# Editing a nanobody against a TlpA family disulfide reductase

The starting design is a 114-residue nanobody (VHH) that sits mostly on loops of its target, a TlpA family protein disulfide reductase from Carboxylicivirga. All structures and binding outcomes here are computed rather than measured, and may be mistaken.

Target sequence: MLAQEVENITISQLKERVAAGADTLYVINFWATWCHPCVEELPIFESDEVQQLGSNLKVLLVSLDFKSQKEKQLLPFLSKRQIKPEVVLLDERNPNEWIDKIDATWSGAIPATVVYHQKKKAFHEGEMDVPSLLELISNVQ

Starting design: QVQLVESGGGLVQAGGSLRLSCAASGSVGEIILWGWYRQAPGKQRELVAAINSLGATDYADSVKGRFTLSRDNAKNTVYLQMNSLKPEDTAVYYCNVITYGSYWGQGTQVTVSS

Co-folded model of the target and the binder:
């Protein structure tokens, strides 16, 4: 019902999950509760246009909230906003060790979105709307 | 479009204190996250301390209890108060802000002699 159990996840574990997903279209968004433009864009991932892409779609919201603030900040935020897509908390301390694992062009700024489908990847740094998200997804189909 | 100016570095004896400042100017907008990173010779850059737009802070384990990060929103400035300094704290310290992009300062050297 509610995402009260937010898993802590490393980038390696995230990539393992994507690799195990075979035909799943992964839409992975990096965000934080303290990031105003990230929060403003969250509804696009639940939009009718995106959800109509089918049952092989997996949206994953990867939070960069501090691990120490999970219970005080992240979990209450998710409950109050009734966030439906799966949320995980990134368990990485050193940005230089993981940002490049997502995309070599990424500066580390959020929001940022990566989509994976089979062996294809597309990445976008910055805020998006529904048309631009659909275009990003089209690059991996 | 955002310039960061770090100051406050220098040479200090072990056990001493330094206060680093980082002032943001230009098209600053809403700063989402301030961070201090450091890089010692031959090592990877590591996060030292961060403060988000809600005022919550996070610290590397190696500096907890010795370093304090604070911000002055009116001046678009953050401060890193570094107490009980150790030779292991010797590094170039970089300020980072996330706003409409990620911006870095040029770095300030901190050297702690034994």
């Amino acid at each position: 019902m509610l995402a009260q159990e937010v898993e802590n996840i490393t980038i390696s574990q995230l990539k393992e999950r994507v690799a195990a997903g075979a035909d799943t279209l992964y839409v992975i968004n990096f965000w934080a509760t303290w990031c105003h433009p990230c929060v403003e864009e969250l509804p696009i991932f639940e939009s009718d246009e995106v959800q109509q892409l089918g049952s092989n779609l997996k949206v994953l919201l990867v939070s960069l909230d501090f691990k120490s603030q999970k219970e005080k900040q992240l979990l209450p935020f998710l409950s109050k906003r009734q966030i439906k897509p799966e949320v995980v908390l990134l368990d990485e301390r050193n940005p230089n060790e993981w940002i490049d694992k997502i995309d070599a062009t990424w500066s580390g700024a959020i929001p940022a979105t990566v989509v994976y489908h089979q062996k294809k990847k597309a990445f976008h740094e910055g805020e998006m709307d529904v048309p631009s998200l659909l275009e990003l997804i089209s690059n991996v189909q | 479009q955002v310039q960061l100016v770090e100051s406050g570095g220098g040479l200090v004896q072990a056990g001493g204190s330094l206060r680093l400042s980082c002032a943001a100017s230009g098209s600053v907008g809403e700063i989402i996250l301030w961070g201090w990173y450091r890089q010692a010779p031959g090592k990877q850059r590591e996060l030292v301390a961060a403060i988000n737009s809600l005022g919550a802070t996070d610290y590397a384990d190696s500096v907890k209890g010795r370093f304090t990060l604070s911000r002055d929103n009116a001046k678009n400035t953050v401060y890193l108060q570094m107490n009980s300094l150790k030779p292991e704290d010797t590094a170039v310290y970089y300020c980072n802000v996330i706003t409409y992009g990620s911006y870095w300062g040029q770095g300030t050297q901190v050297t702690v002699s034994s």

Numbering is sequential along each chain and follows no antibody scheme. Binder residues I32 and L33 in CDR1 and N52 and L54 in CDR2 gather around target W34, whose backbone makes a hydrogen bond with binder S53. Binder L33, A50 and D58 lie against target F66. In CDR3, I98 meets target A109 and S102 meets target S107, while framework Y37 rests on target P95.

## 1. Position 30

Does E to W at position 30 improve binding over the starting design? No, predicted binding declines sharply.

This CDR1 glutamate only grazes target H36. With a bulky aromatic ring replacing its charge, the binder cannot be placed reliably on the target. So faint a contact does not explain the loss.

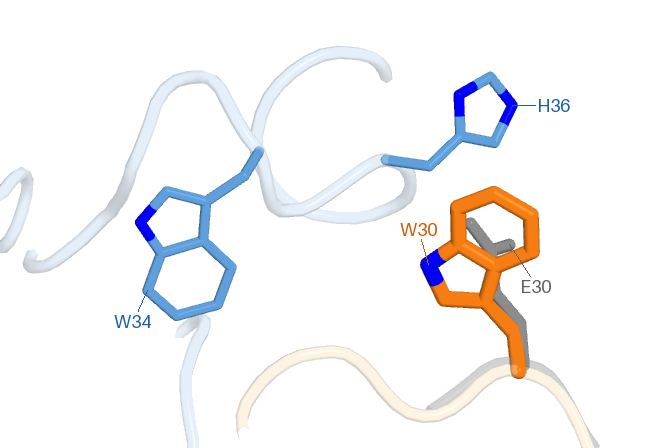
E to W at position 30 beside target W34 and H36, with the old side chain gray, the new one orange and target residues blue. Throughout, dashed lines are the polar contacts of just the one model drawn; the text goes by what most predictions agree on, which may be fewer bonds.

## 2. Position 98

Does I to W at position 98 make the binder less effective? Yes, it is predicted to be far less effective.

The isoleucine sits against target A109, whereas the tryptophan variant finds no convincing pose. The double ring may be too large for this spot.

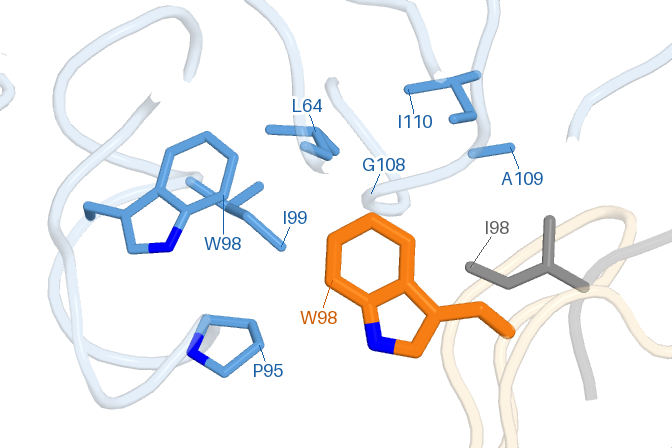
I to W at binder position 98, with target residues including P95, I99, A109 and I110.

## 3. Positions 56, 98 and 102

With A to P at position 56, I to L at position 98 and S to M at position 102, is the binder a weaker or stronger partner? Stronger, the prediction suggests.

Binder P56 keeps alanine's contact with target Q69. Binder L98 meets target W34 and I110, where isoleucine met A109. Binder M102 reaches target P95 and I99 and forms a backbone-to-backbone hydrogen bond with target S107, which the serine simply leaned on.

Better coverage of nonpolar surface is a plausible reason, though no single edit can take the credit. All three carry forward.

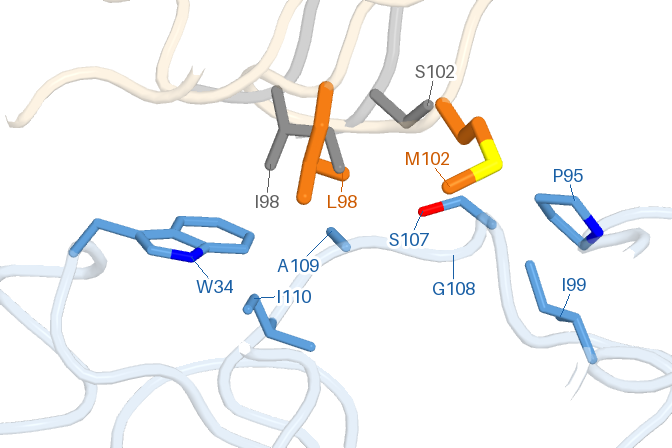
S to M at position 102 and I to L at position 98, with target residues including W34, P95, I99, S107 and I110.

## 4. Position 101

Does G to S at position 101 affect binding? It seems to: modelled binding weakens greatly.

The CDR3 glycine brushes target S107 and A109, and with serine the binder's placement becomes uncertain. Glycine allows backbone shapes that other residues resist, which may matter in this loop.

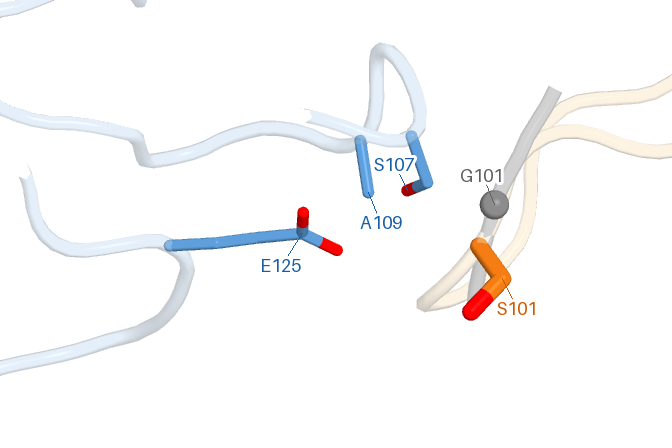
G to S at position 101, near target S107, A109 and E125.

## 5. Position 99

Against the best design so far, does T to I at position 99 improve binding? No, computed binding falls steeply.

Binder T99 has only marginal contact with target A109, and the variant has no dependable pose. Both side chains branch near the backbone, so the missing hydroxyl may matter, but the contacts do not show how.

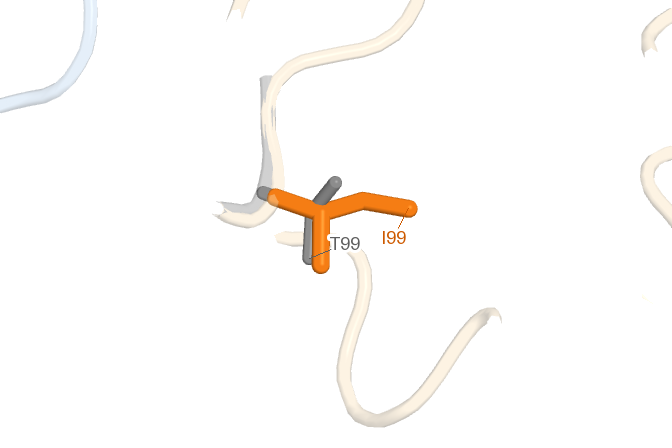
T to I at binder position 99, with no target residue close enough to draw.

## 6. Position 32

Does I to L at position 32 make the binder less effective? No, it is predicted to be more effective.

Both residues lie against target W34 and C35. Leucine is equally large but branches farther from the backbone, so it may fit this nonpolar patch more comfortably. The edit is kept.

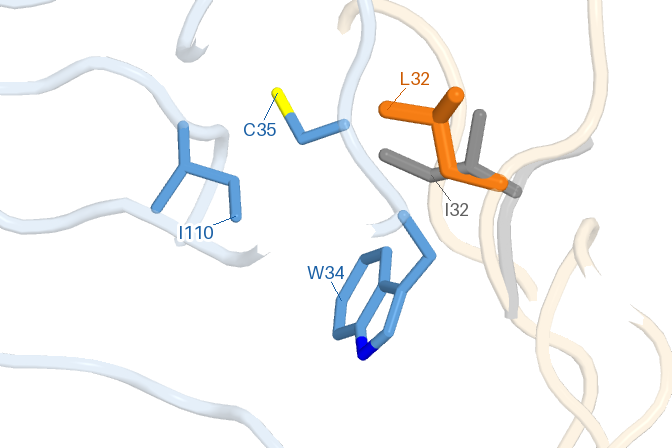
I to L at position 32, with target W34, C35 and I110.

## 7. Positions 32, 33 and 56

Do L to T at position 32, L to F at position 33 and P to N at position 56 make a weaker or stronger partner? Much weaker, by prediction.

Beforehand, binder L32 touches target W34 and C35, binder L33 bridges target W34 and F66, and binder P56 meets target Q69. Afterward, no reliable pose emerges. Disturbed packing around target W34 could be responsible, but the three effects cannot be separated.

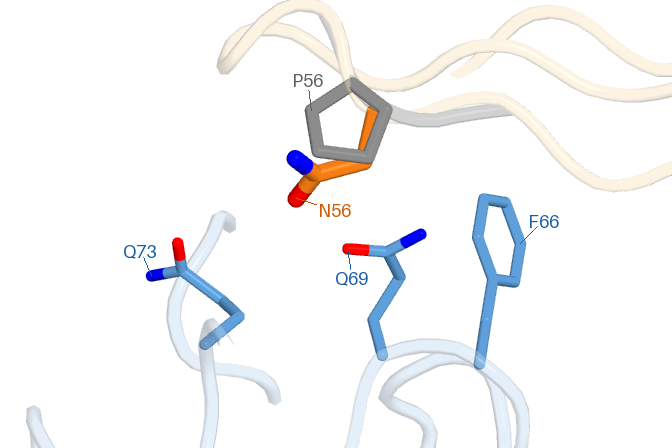
P to N at position 56, with target F66, Q69 and Q73.

## 8. Position 53

Does S to I at position 53 affect binding? It doesn't appear to: predicted binding is about level.

The serine hydrogen-bonds to the backbone of target W34, while isoleucine presses against that residue instead. One interaction may offset the other. The best design so far keeps serine.

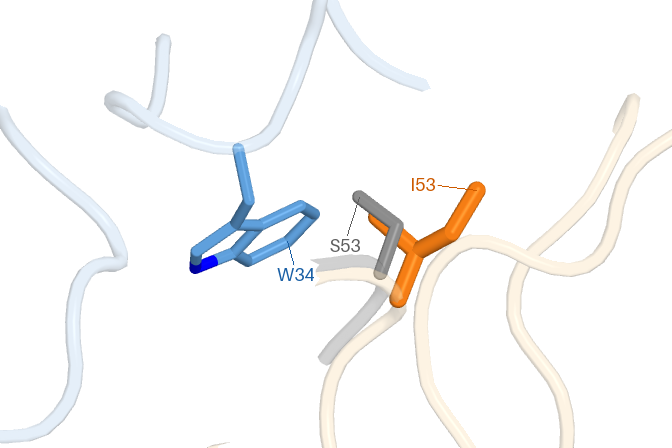
S to I at position 53, beside target W34.

## 9. Position 33

Does L to D at position 33 improve on the best design so far? No, expected binding drops a long way.

The leucine spans target W34 and F66, and the aspartate variant has no settled placement. A carboxylate is costly to strip of water and probably a poor substitute against two aromatic residues.

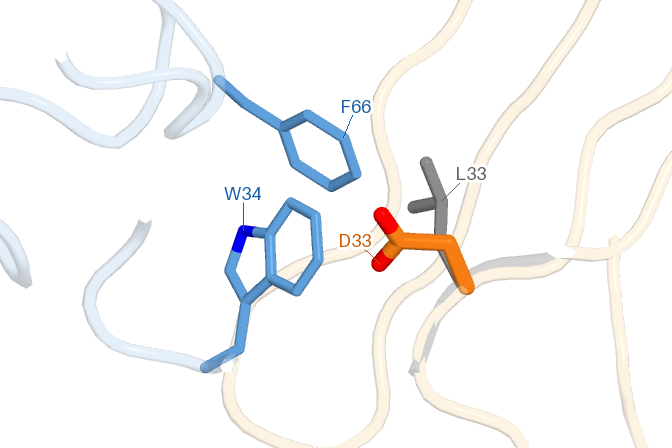
L to D at position 33, laid onto the earlier design's pose, with target W34 and F66.

## 10. Position 100

Does Y to N at position 100 render the binder less effective? No, it is modelled as more effective.

The tyrosine skims target A109 and E125. Asparagine stays just as peripheral, also brushing target S107, so the contacts do not explain the gain. The edit carries forward.

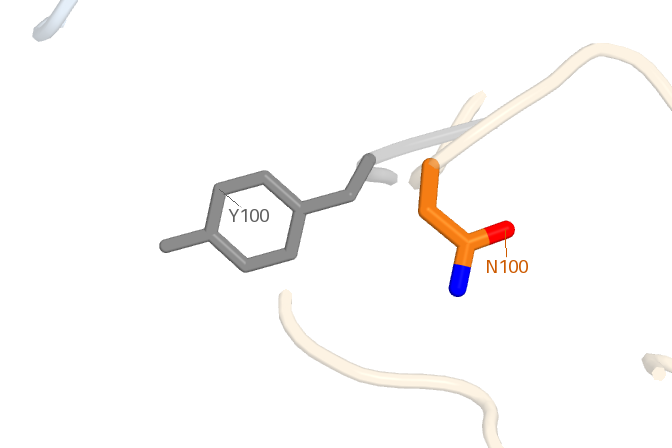
Y to N at position 100, with no target residue near enough to draw.

## 11. Position 52

Is the variant with N to Q at position 52 a weaker or stronger partner? Far weaker, according to the prediction.

Binder N52 nestles against target W34 and F66. Glutamine offers the same amide on a chain one carbon longer, yet leaves the pose uncertain. Side-chain length seems to matter here.

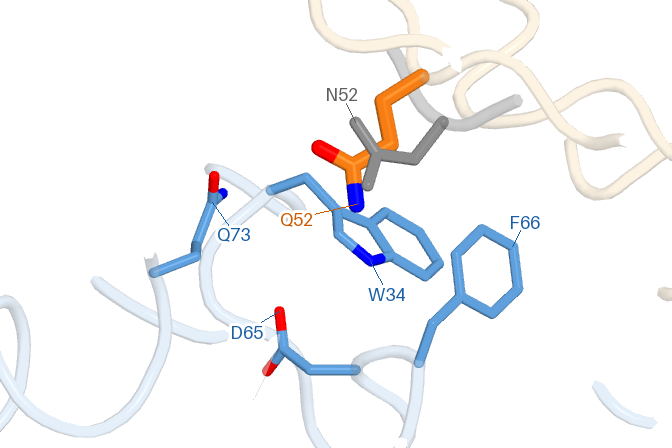
N to Q at position 52, with target W34, D65, F66 and Q73.

## 12. Position 98

Does L to D at position 98 alter binding? It seems to: computed binding weakens severely.

Leucine's packing with target W34 and I110 gives way to contact with target A109 and a hydrogen bond to the I110 backbone. Elsewhere, binder M102 leaves target P95 and settles against S107 and G108. Binder R45 loses target N94, and binder D58 loses its hydrogen bond to target S68, while binder Q44 gains one to target E97.

The new polar contacts apparently cannot repay the lost interactions and the cost of a charge in a nonpolar site.

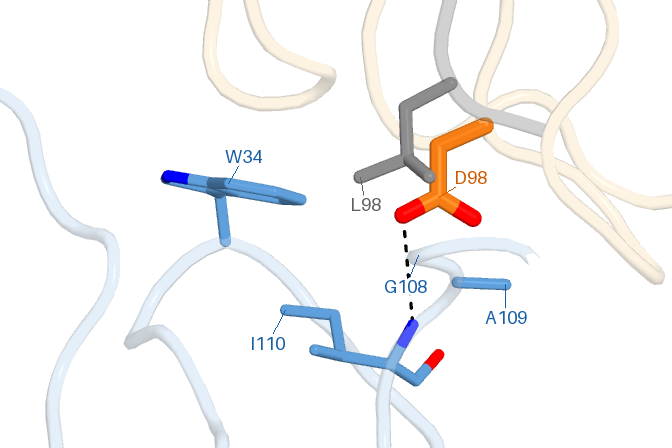
L to D at position 98, with target W34, G108, A109 and I110.

## 13. Position 98

Does L to A at position 98 improve binding over the best design so far? No, predicted binding declines greatly.

Alanine gives up target W34 and I110 and makes no consistent contact of its own. Binder M102 gains target G108 but loses I99 and the backbone bond to S107. Binder Q44 again gains target E97 as binder R45 loses target N94.

With tryptophan, aspartate and alanine all faring poorly, the site appears to prefer a medium-sized nonpolar side chain.

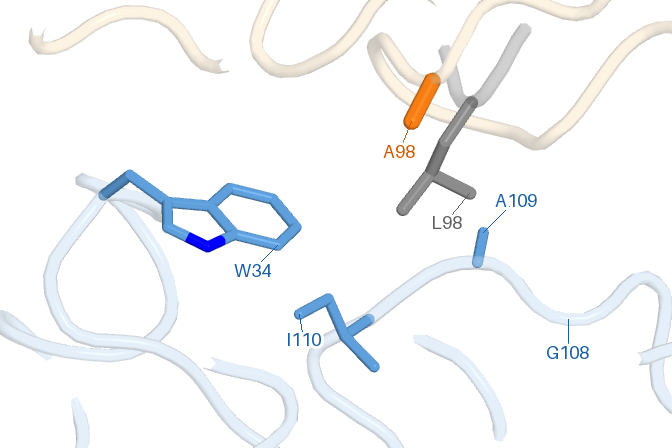
L to A at position 98, with target W34, G108, A109 and I110.

## 14. Positions 52, 54 and 101

Do N to R at position 52, L to E at position 54 and G to I at position 101 make the binder less effective? Yes, far less so in the prediction.

Two charges replace residues that rest on target W34, the glycine near target S107 and A109 disappears, and no credible pose remains. Any of these edits could contribute.

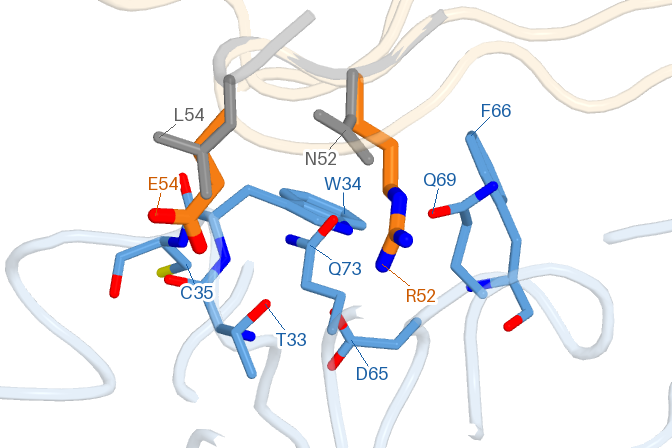
N to R at position 52 and L to E at position 54, laid onto the earlier design's pose, with target residues including W34, D65 and F66.

## 15. Position 57

Does T to L at position 57 give a weaker or stronger partner? A much weaker one, as modelled.

This CDR2 threonine lightly touches target F66, S68 and Q69, while leucine grazes only F66 and Q69. That small difference hardly accounts for the result.

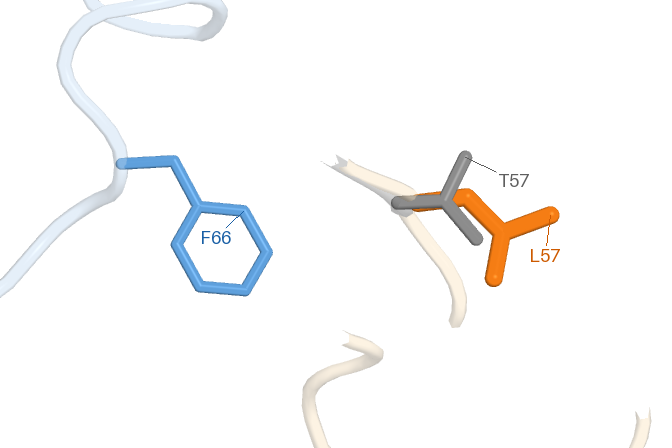
T to L at position 57, near target F66.

## 16. Position 57

Does T to F at position 57 affect binding? It seems to: predicted binding weakens sharply.

Phenylalanine retains threonine's faint contacts with target F66, S68 and Q69, so losing S68 cannot explain both results here. Threonine's small, polar side chain may instead support the binder's own shape.

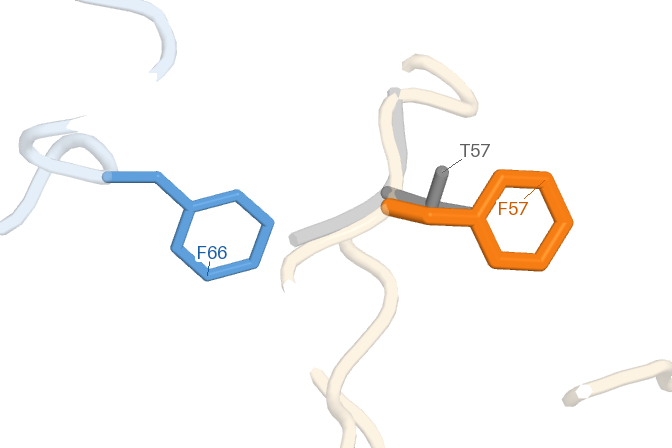
T to F at position 57, near target F66.

## 17. Position 101

Does G to W at position 101 improve on the best design so far? No, computed binding declines.

Where glycine brushes target S107 and A109, tryptophan lies against S107 and E125. Binder Q44 gains packing and a hydrogen bond with target E97. However, binder L98 trades target I110 for A109, binder M102 loses target P95, and binder R45 loses target N94.

The setback is milder than with serine, so bulk alone is an unlikely cause. Replacing glycine may reshape the loop, with tryptophan's added contacts partly compensating.

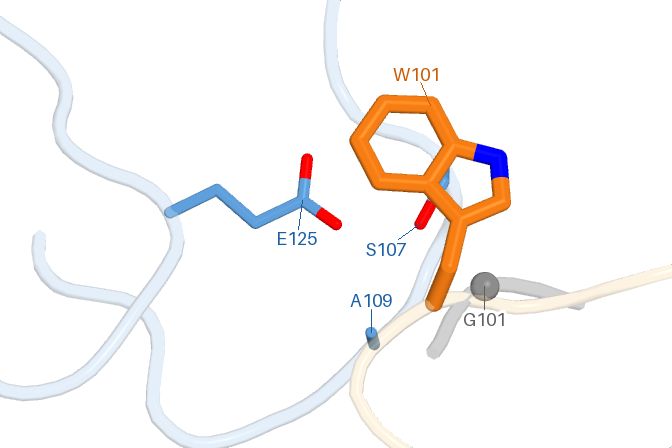
G to W at position 101, with target S107, A109 and E125.

## What the predictions favor

The best design overall comes from trial 10. It carries I to L at position 32, A to P at position 56, I to L at position 98, Y to N at position 100 and S to M at position 102. Its predicted binding is far better than the starting design's, and its interface is modelled with confidence.

Final design: QVQLVESGGGLVQAGGSLRLSCAASGSVGEILLWGWYRQAPGKQRELVAAINSLGPTDYADSVKGRFTLSRDNAKNTVYLQMNSLKPEDTAVYYCNVLTNGMYWGQGTQVTVSS

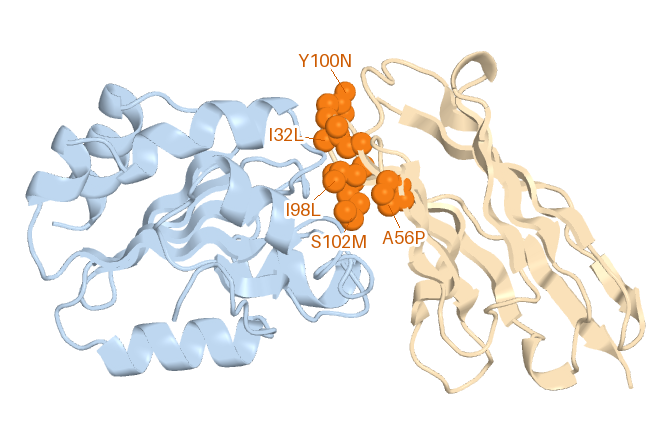
The whole final complex, with the target pale blue, the binder pale orange and side chains that differ from the start as orange spheres.

The predictions favor a close, largely nonpolar fit around target W34 and F66, with leucines at binder positions 32 and 33 and a compact asparagine at 52. Binder A50, L54 and D58 complete that patch, P56 meets target Q69, and position 53 accepts serine or isoleucine.

In CDR3, they favor leucine at 98 against target W34 and I110, threonine at 99, asparagine over tyrosine at 100, and glycine at 101. Binder M102 covers target P95 and I99, although its benefit, like that of binder P56, is never isolated. The unedited framework residues Y37, Q44, R45 and W104 add contacts along target R93 to N96.

The predictions argue against aspartate at binder positions 33 and 98, a tiny or very bulky residue at 98, a longer side chain at 52, and large nonpolar residues at 30 and 57. They also favor caution at the edge of the interface, where binder E30, T57, T99 and G101 make little contact yet fare worse with every replacement tried.